# Design review: a nanobody against a Planctomycetota acylphosphatase

The target was an acylphosphatase from Planctomycetota, a member of a family of small enzymes that hydrolyse acyl phosphates.

Target sequence: MFAVQVRYYGRVQGVGFRATARDTARGFKLGGWVRNEPDGTVLLHAQGPESEVEAFLADLHERMSRFITREERTSVAASDKFSSRFEILR

The binder was a nanobody (VHH) of 122 residues.

Starting sequence: QVQLVESGGGLVQPGGSLRLSCAASGFIFSDYAMGWYRQAPGKQRELVARFLTEGRRYYADSVKGRFTISGDNAKNTVYLQMNSLKPEDTAVYYCNAFDGDYDPDIDSDDYWGQGTQVTVSS

Computed backbone of the complex, before any changes:
Amino acid sequence: MFAVQVRYYGRVQGVGFRATARDTARGFKLGGWVRNEPDGTVLLHAQGPESEVEAFLADLHERMSRFITREERTSVAASDKFSSRFEILR
Amino acid sequence: QVQLVESGGGLVQPGGSLRLSCAASGFIFSDYAMGWYRQAPGKQRELVARFLTEGRRYYADSVKGRFTISGDNAKNTVYLQMNSLKPEDTAVYYCNAFDGDYDPDIDSDDYWGQGTQVTVSS
Repeated sequence: MFAVQVRYYGRVQGVGFRATARDTARGFKLGGWVRNEPDGTVLLHAQGPESEVEAFLADLHERMSRFITREERTSVAASDKFSSRFEILR
Repeated sequence: QVQLVESGGGLVQPGGSLRLSCAASGFIFSDYAMGWYRQAPGKQRELVARFLTEGRRYYADSVKGRFTISGDNAKNTVYLQMNSLKPEDTAVYYCNAFDGDYDPDIDSDDYWGQGTQVTVSS
């Protein structure tokens, strides 16, 4: 099970980022979550087969690229709680 | 009963072209996120191309610009046009229908075809 977290910097809050991430995730066989961070960034967790996760991240970047100034990606351990469902967290 | 049947695979020289077809029966494929996967010997199955929402299409970086996914709703058929084929495109290609409603509390319905072999070699 491939799992990553991505922190998105830029004008990423208040622009529909989390809703777009959830919608984008519906096209791929993966689970995870996305939330706004107090520092103004967006943090995203995605896990699933590697090609599905990579495809999701690429599509999300394409859709939101005009709002993103920097991405910071970290490999993480997979979570049983979000193995097959993608949710918006508060 | 849902069936997906791939066709159009074969042996082709580098630089050549092939068009794969995936005929769907037992459902209207426009209700699913249709896609193509491939599996080369000794490797994991990988997503190659997929229809997405709002008319968007995904392509893996390794095939972008060379492969095109298309569909014909009247024929319940999805196609993969493969141009400028390379030896590294050699794989079994599978059609997949994904219902888009992945819920851990309910079994998701993925449908797979049996696969069609594509071999790119001189």

The site centred on target residues G27, F28 and K29, where a helix runs into a loop. It was flanked by a second helix, carrying E52, A55, D59 and R63, and by a loop containing S84. Residues are numbered sequentially along each chain, without an antibody numbering scheme. Every structure and every change in binding was computed, and none was measured.

At the start, binder L47, L52, Y58 and F98 surrounded target F28, while binder R56 paired with target D59 and binder D110 with target K29. Each variant was compared with the parent sequence, meaning the best design up to that point.

## 1. N96D

The prediction was that N96D strengthened binding. In CDR3, binder N96 had donated or shared a hydrogen bond with target K29, and the similarly sized aspartate turned that contact into a salt bridge. A negative charge beside the lysine probably outweighed the loss of packing between binder Y37 and target E52, and between binder Y58 and target F28. This variant became the parent sequence.

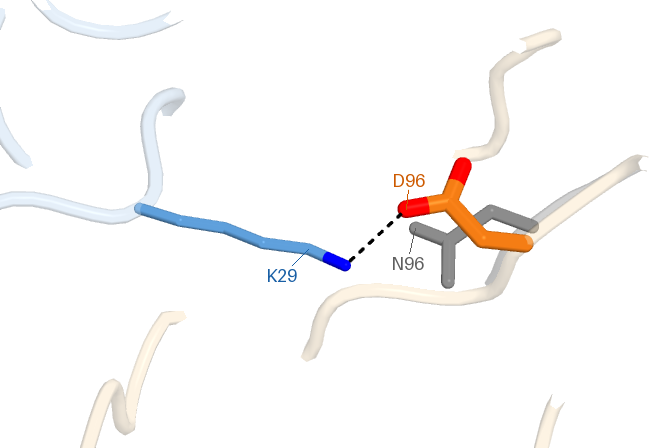
N96D beside target K29, with the old side chain in gray, the new one in orange and target residues in blue. Each close-up shows one of several predicted models, with close polar atoms joined by dashes; the description keeps to bonds found in a majority of the models.

## 2. R56I, D96T and Y102L

There was reason to expect that R56I, D96T and Y102L together made binding much weaker. No reliable pose emerged. In the parent, binder R56 and D96 had formed salt bridges with target D59 and K29, and binder Y102 had rested against target K29, L30 and P49. Removing both charges and a ring was plausibly too much, though the individual costs could not be separated. The variant was dropped.

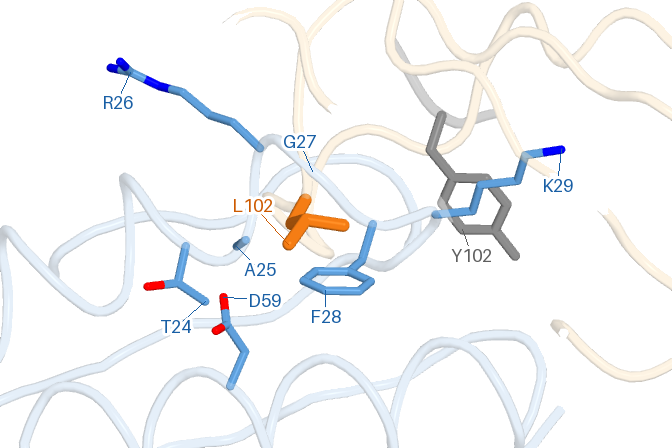
Y102L, with the variant laid onto the parent's pose, near target residues T24 to K29 and D59.

## 3. L52M and F98P

On this prediction, L52M with F98P would make binding far weaker. Binder L52 in CDR2 had touched target F28 and D59, while binder F98 in CDR3 had covered target G27, F28 and K29. Methionine is more flexible than leucine, and proline both removes the aromatic ring and restricts the backbone. Either might explain why the model could no longer place the binder with confidence. Neither was kept.

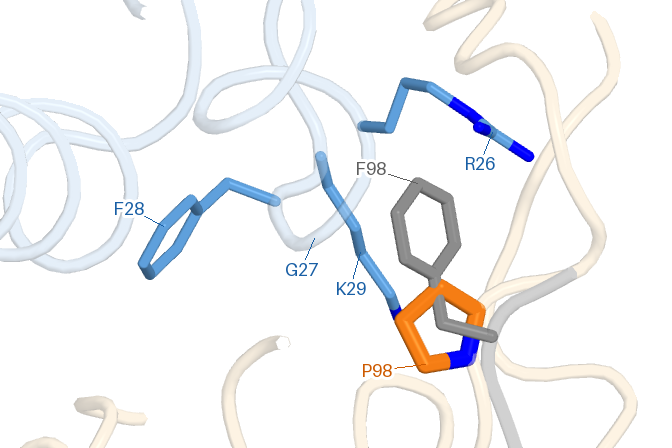
F98P beside target R26, G27, F28 and K29.

## 4. L52K, D96G and Y102I

L52K, D96G and Y102I had a clear computed consequence for complex formation: a large loss. Lysine put a charge where binder L52 had met target F28, glycine removed the acid paired with target K29, and isoleucine replaced the ring lying along target K29, L30 and P49. The pose was too uncertain to show which mattered most, and the parent sequence stood.

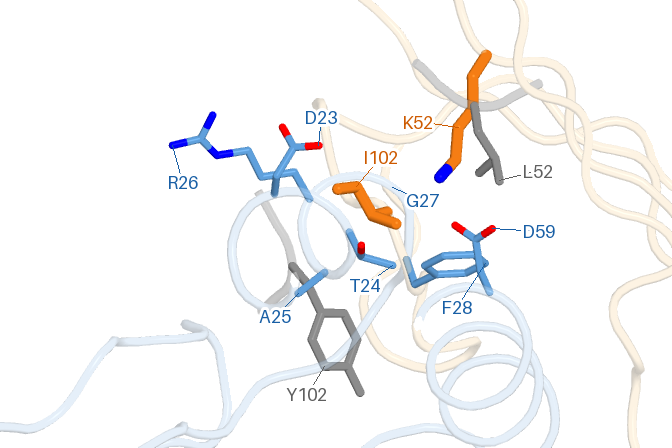
Y102I and L52K, with the variant laid onto the parent's pose, near target residues D23 to F28 and D59.

## 5. Y102F

Once Y102F was in the sequence, predicted affinity was about the same. The binder's phenylalanine kept the tyrosine's packing against target K29, L30 and P49 and also reached G48, while binder P104 lost contact with target S84. The hydroxyl therefore seemed to contribute little in this pose. With no clear gain, the tyrosine stayed.

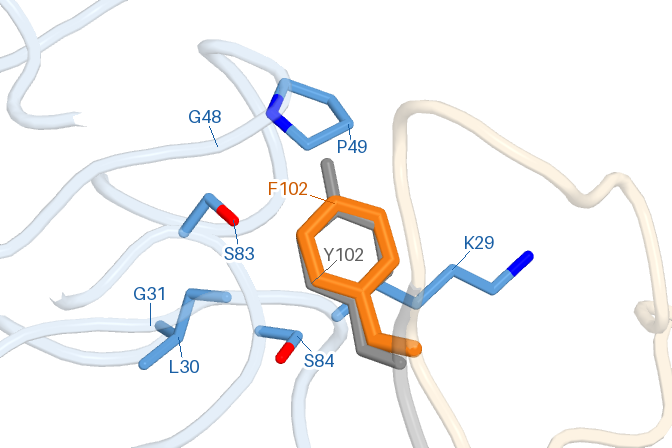
Y102F among target K29, L30, G31, G48, P49, S83 and S84.

## 6. L52G

The model's estimate was that L52G weakened binding. Glycine removed the binder side chain that had lain against target F28 and D59, and no dependable pose remained. As a single mutation, it suggested that the leucine supplied useful nonpolar surface beside F28, although a more flexible CDR2 backbone could also have contributed. The leucine was retained.

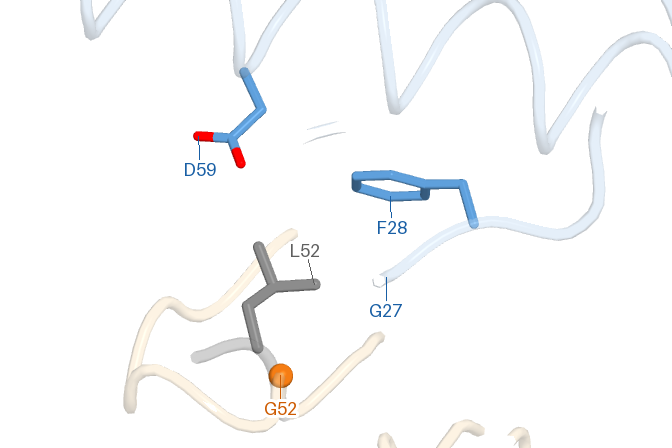
L52G beside target G27, F28 and D59.

## 7. D103S

D103S was expected to make binding neither appreciably stronger nor weaker. Binder D103, in CDR3, had only grazed target S84, and the serine made no persistent contact with the target. There was apparently little to lose at this position in this parent, and the mutation was not carried forward.

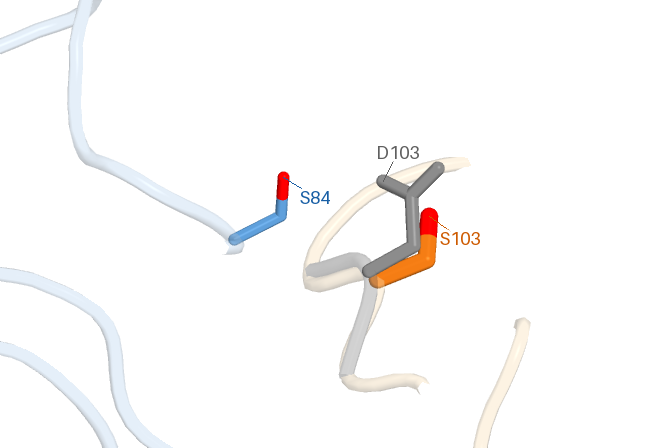
D103S near target S84.

## 8. Y58E, D96P and F98L

On this prediction, Y58E, D96P and F98L would together weaken binding greatly. In the binder, glutamate replaced a CDR2 ring that had rested on target A55, proline removed the salt bridge to target K29, and leucine replaced the ring over target G27 to K29. The model found no convincing arrangement for the complex, so the mutations could not be judged separately. All were discarded.

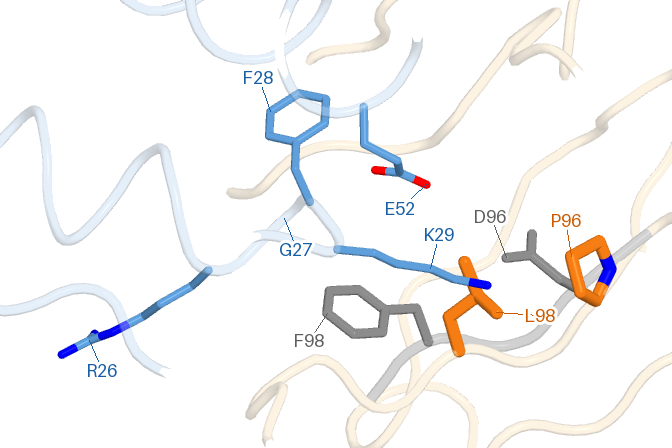
F98L and D96P, with the variant laid onto the parent's pose, near target R26 to K29 and E52.

## 9. R56Y

For R56Y, the modelled effect on complex formation was a large loss. Binder R56 had formed a salt bridge with target D59 and packed against target R63, despite sharing its positive charge. Tyrosine offered bulk but no charge to pair with D59, and the pose became uncertain. The salt bridge was probably worth more than any repulsion from R63. The arginine stayed.

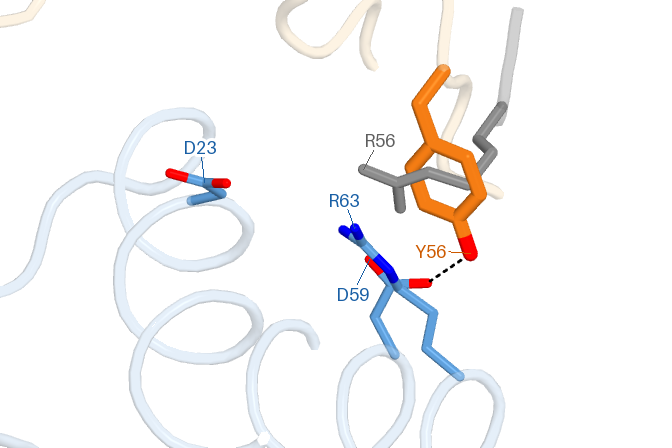
R56Y near target D23, D59 and R63.

## 10. F98D

With F98D in the sequence, computed affinity was much lower. An acid near target K29 might seem attractive, but binder F98 had been covering target G27 and F28 as well as the lysine. A small charged group could not reproduce that broad nonpolar contact and would probably be costly to bury. No trustworthy pose was found, and the parent was unchanged.

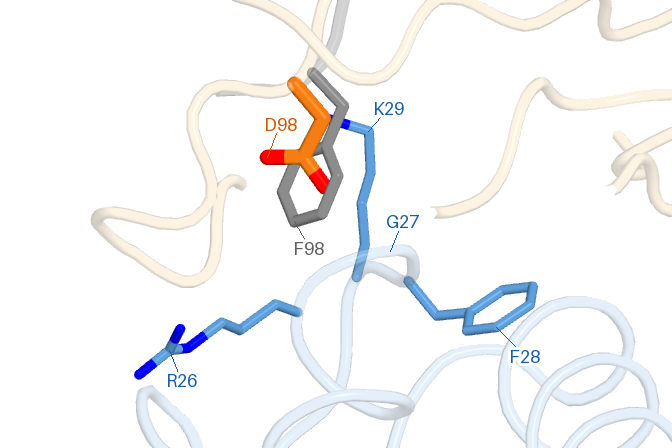
F98D beside target R26, G27, F28 and K29.

## 11. R57S and P104L

The prediction was that R57S with P104L strengthened binding greatly. Binder position 57, in CDR2, made no lasting target contact as either residue. In CDR3, binder P104 had touched target M1, S83 and S84. The leucine kept M1 and S84, extended to L30, G31, Q47 and G48, and formed a backbone-to-backbone hydrogen bond with S84. Unlike proline, leucine has a backbone NH to donate, and its side chain reaches farther. That made P104L the likelier contributor, though it was never tested alone.

Elsewhere, binder T53 gained a hydrogen bond to target D23, and binder Y58 returned to target F28. Binder Y102 left target L30 and P49, and binder D96 came close to the like-charged target E52. Both mutations entered the parent sequence.

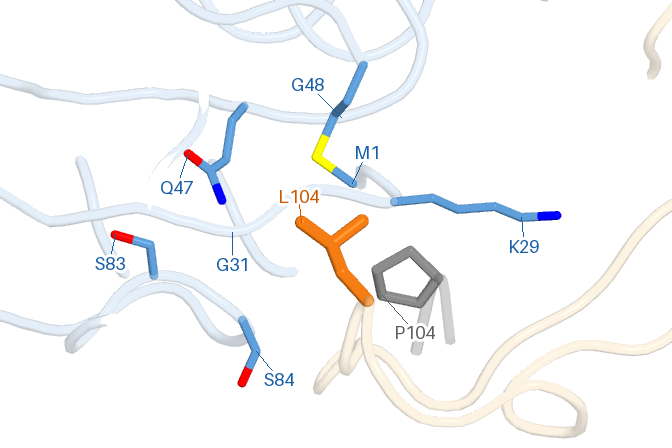
P104L among target M1, K29, G31, Q47, G48, S83 and S84.

## 12. D96S, F98L and G100D

There was reason to expect much weaker binding from D96S, F98L and G100D. Binder G100 had only brushed target R26, so an aspartate there could in principle have found a partner. But the variant also gave up the binder's D96 salt bridge to target K29 and its F98 ring, which now spanned target R26 to K29. Without a credible pose, the effect of G100D itself remained unknown. The variant was set aside.

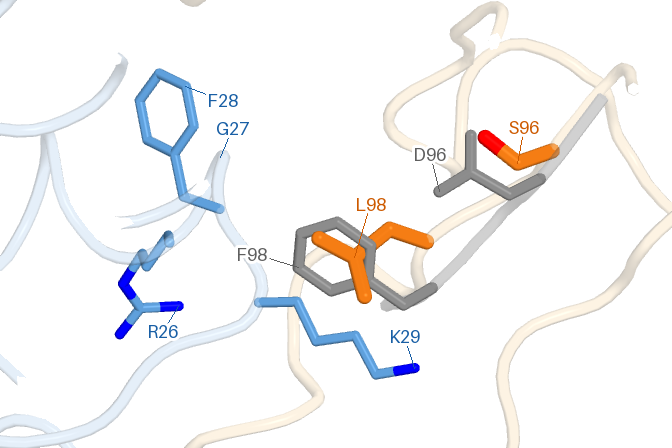
F98L and D96S beside target R26, G27, F28 and K29.

## 13. A33R, G55D and D105N

On this prediction, A33R, G55D and D105N would make binding stronger. In CDR1, binder A33 had scarcely reached target R26. The arginine packed against R26 and target G27 and hydrogen-bonded to the R26 backbone. This brought two positive side chains together, but binder D31 gained a salt bridge to R26, which may have offset the repulsion.

Binder position 55 stayed without a regular target contact, position 105 touched target S84 before and after, and binder T53 lost its hydrogen bond to target D23. The contacts pointed to A33R without isolating it. All three mutations were carried forward.

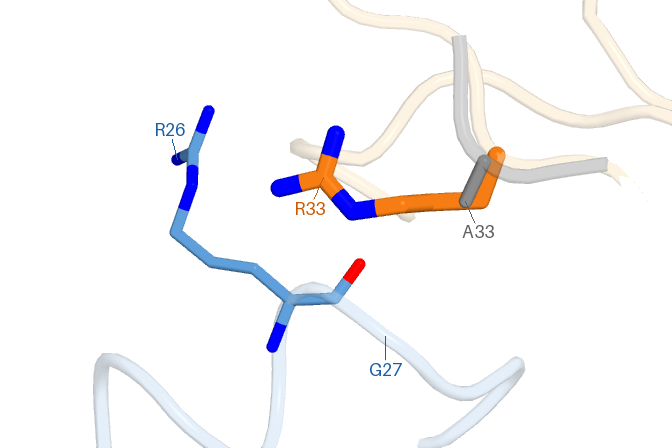
A33R beside target R26 and G27.

## 14. F98I

The computed consequence of F98I was a large loss in binding. The binder's isoleucine still touched target F28 and K29 but no longer G27. Farther along CDR3, binder D101 lost its salt bridge and backbone hydrogen bond to target R85, and binder D103 stopped packing against that arginine. Being hydrophobic was apparently not enough at position 98. The flat ring may both cover G27 and position the loop, which would fit the poor predictions for every variant that replaced it. F98 was kept.

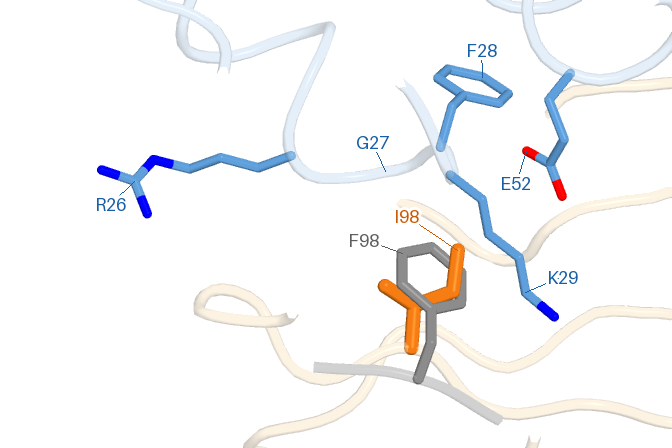
F98I near target R26, G27, F28, K29 and E52.

## 15. D31S, R56N and Y58I

Once D31S, R56N and Y58I were in the sequence, predicted affinity was far lower. Binder S31 lost the salt bridge to target R26, and binder N56 lost the one to target D59, keeping only a faint contact with R63. Binder I58 still met target F28 but touched D59 in place of A55, while binder L52 came away from F28. The lost charge pairs were a plausible cause, consistent with R56Y, but the packing had changed too. The parent sequence was retained.

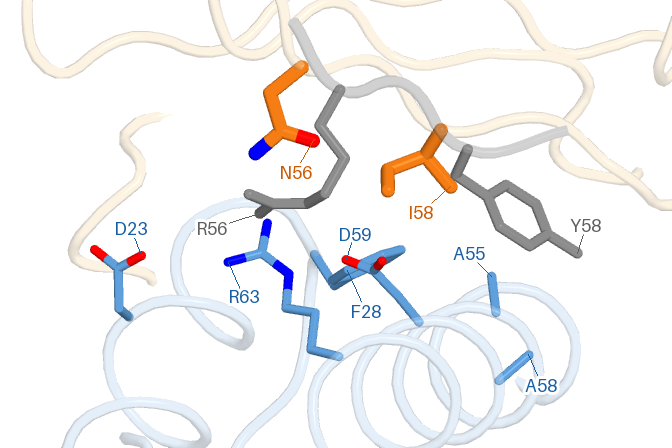
Y58I and R56N near target D23, F28, A55, A58, D59 and R63.

## 16. R33V and D103N

The model's estimate was that R33V with D103N weakened binding. Binder V33 kept contact with target G27 but lost the packing and backbone hydrogen bond at R26. Binder D103, peripheral when D103S was tried, had by now acquired a hydrogen bond to target S84 and a salt bridge to R85. Asparagine kept only the packing on S84.

Binder D101 switched its salt bridge from target R85 to R26, binder D31 lost its own to R26, and binder Y102 left target K29. Either mutation could have driven this rearrangement, and neither was adopted.

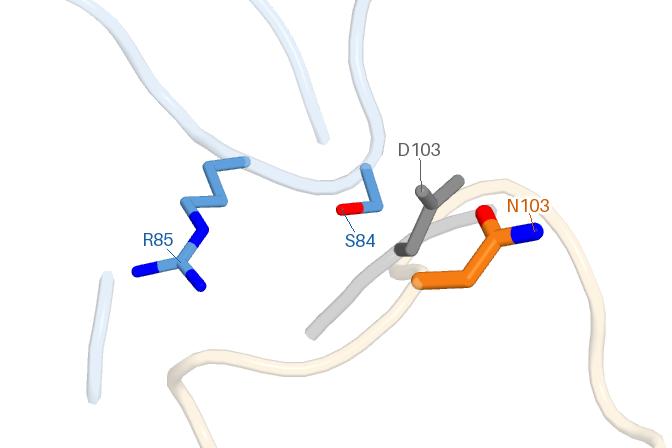
D103N beside target S84 and R85.

## 17. R50W and D96Y

R50W and D96Y were expected to make binding much weaker. Binder R50, in CDR2, had hydrogen-bonded to the backbone of target G27 and paired with target E52, while binder D96 paired with target K29. Each also lay near a like charge, R50 near K29 and D96 near E52, suggesting an interlocking network. Two bulky neutral rings probably disrupted it, though the pose was too doubtful to show how. The variant was dropped.

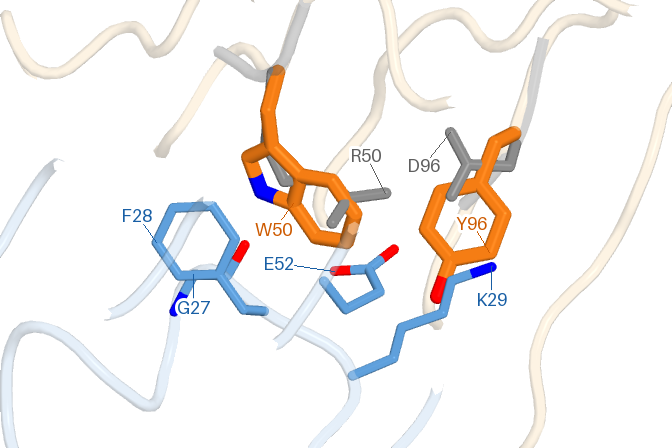
R50W and D96Y, with the variant laid onto the parent's pose, near target G27, F28, K29 and E52.

## The best design and what the target wanted

Variant 13 was the best overall, carrying A33R, G55D, R57S, N96D, P104L and D105N relative to the start. It was predicted to bind far better than the starting design, with a confidently modelled interface.

Final sequence: QVQLVESGGGLVQPGGSLRLSCAASGFIFSDYRMGWYRQAPGKQRELVARFLTEDRSYYADSVKGRFTISGDNAKNTVYLQMNSLKPEDTAVYYCDAFDGDYDLNIDSDDYWGQGTQVTVSS

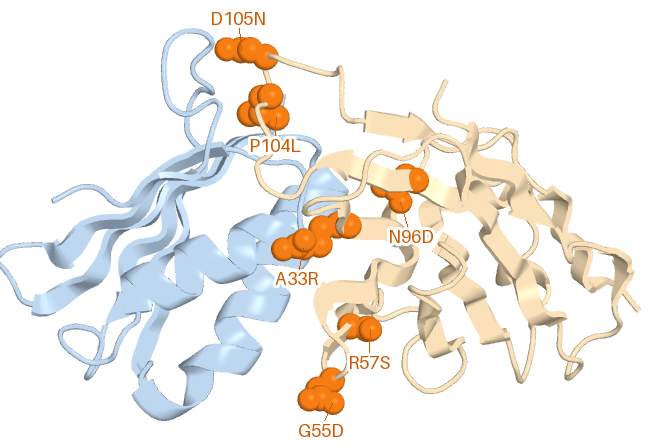
The whole final complex, with the target in pale blue, the binder in pale orange and the side chains that differ from the start as orange spheres.

The predictions favored a nonpolar core around target G27 and F28, with phenylalanine at binder position 98 and leucine at 52, supported by L47 and Y58. Around it they favored matched charges: an acid at binder 96 for target K29, alongside D110, and arginine at binder 56 for target D59. Single mutations supported the choices at 52, 56, 96 and 98.

On less direct evidence, the predictions favored leucine at binder 104, reaching target M1, L30, Q47 and G48 with its backbone bonded to S84. They also favored arginine at binder 33 and aspartate at 31 against target R26, arginine at 50 for target E52, and acids at 101 and 103 for target R85.

The changes to avoid, by these predictions, were replacing the F98 ring, even with another hydrophobic side chain, stripping the side chain from position 52, and trading salt bridges for neutral residues merely because a like charge lay nearby. Binder positions 102 and 103 tolerated Y102F and D103S in an earlier parent, but their contacts later changed, so that tolerance may not carry over.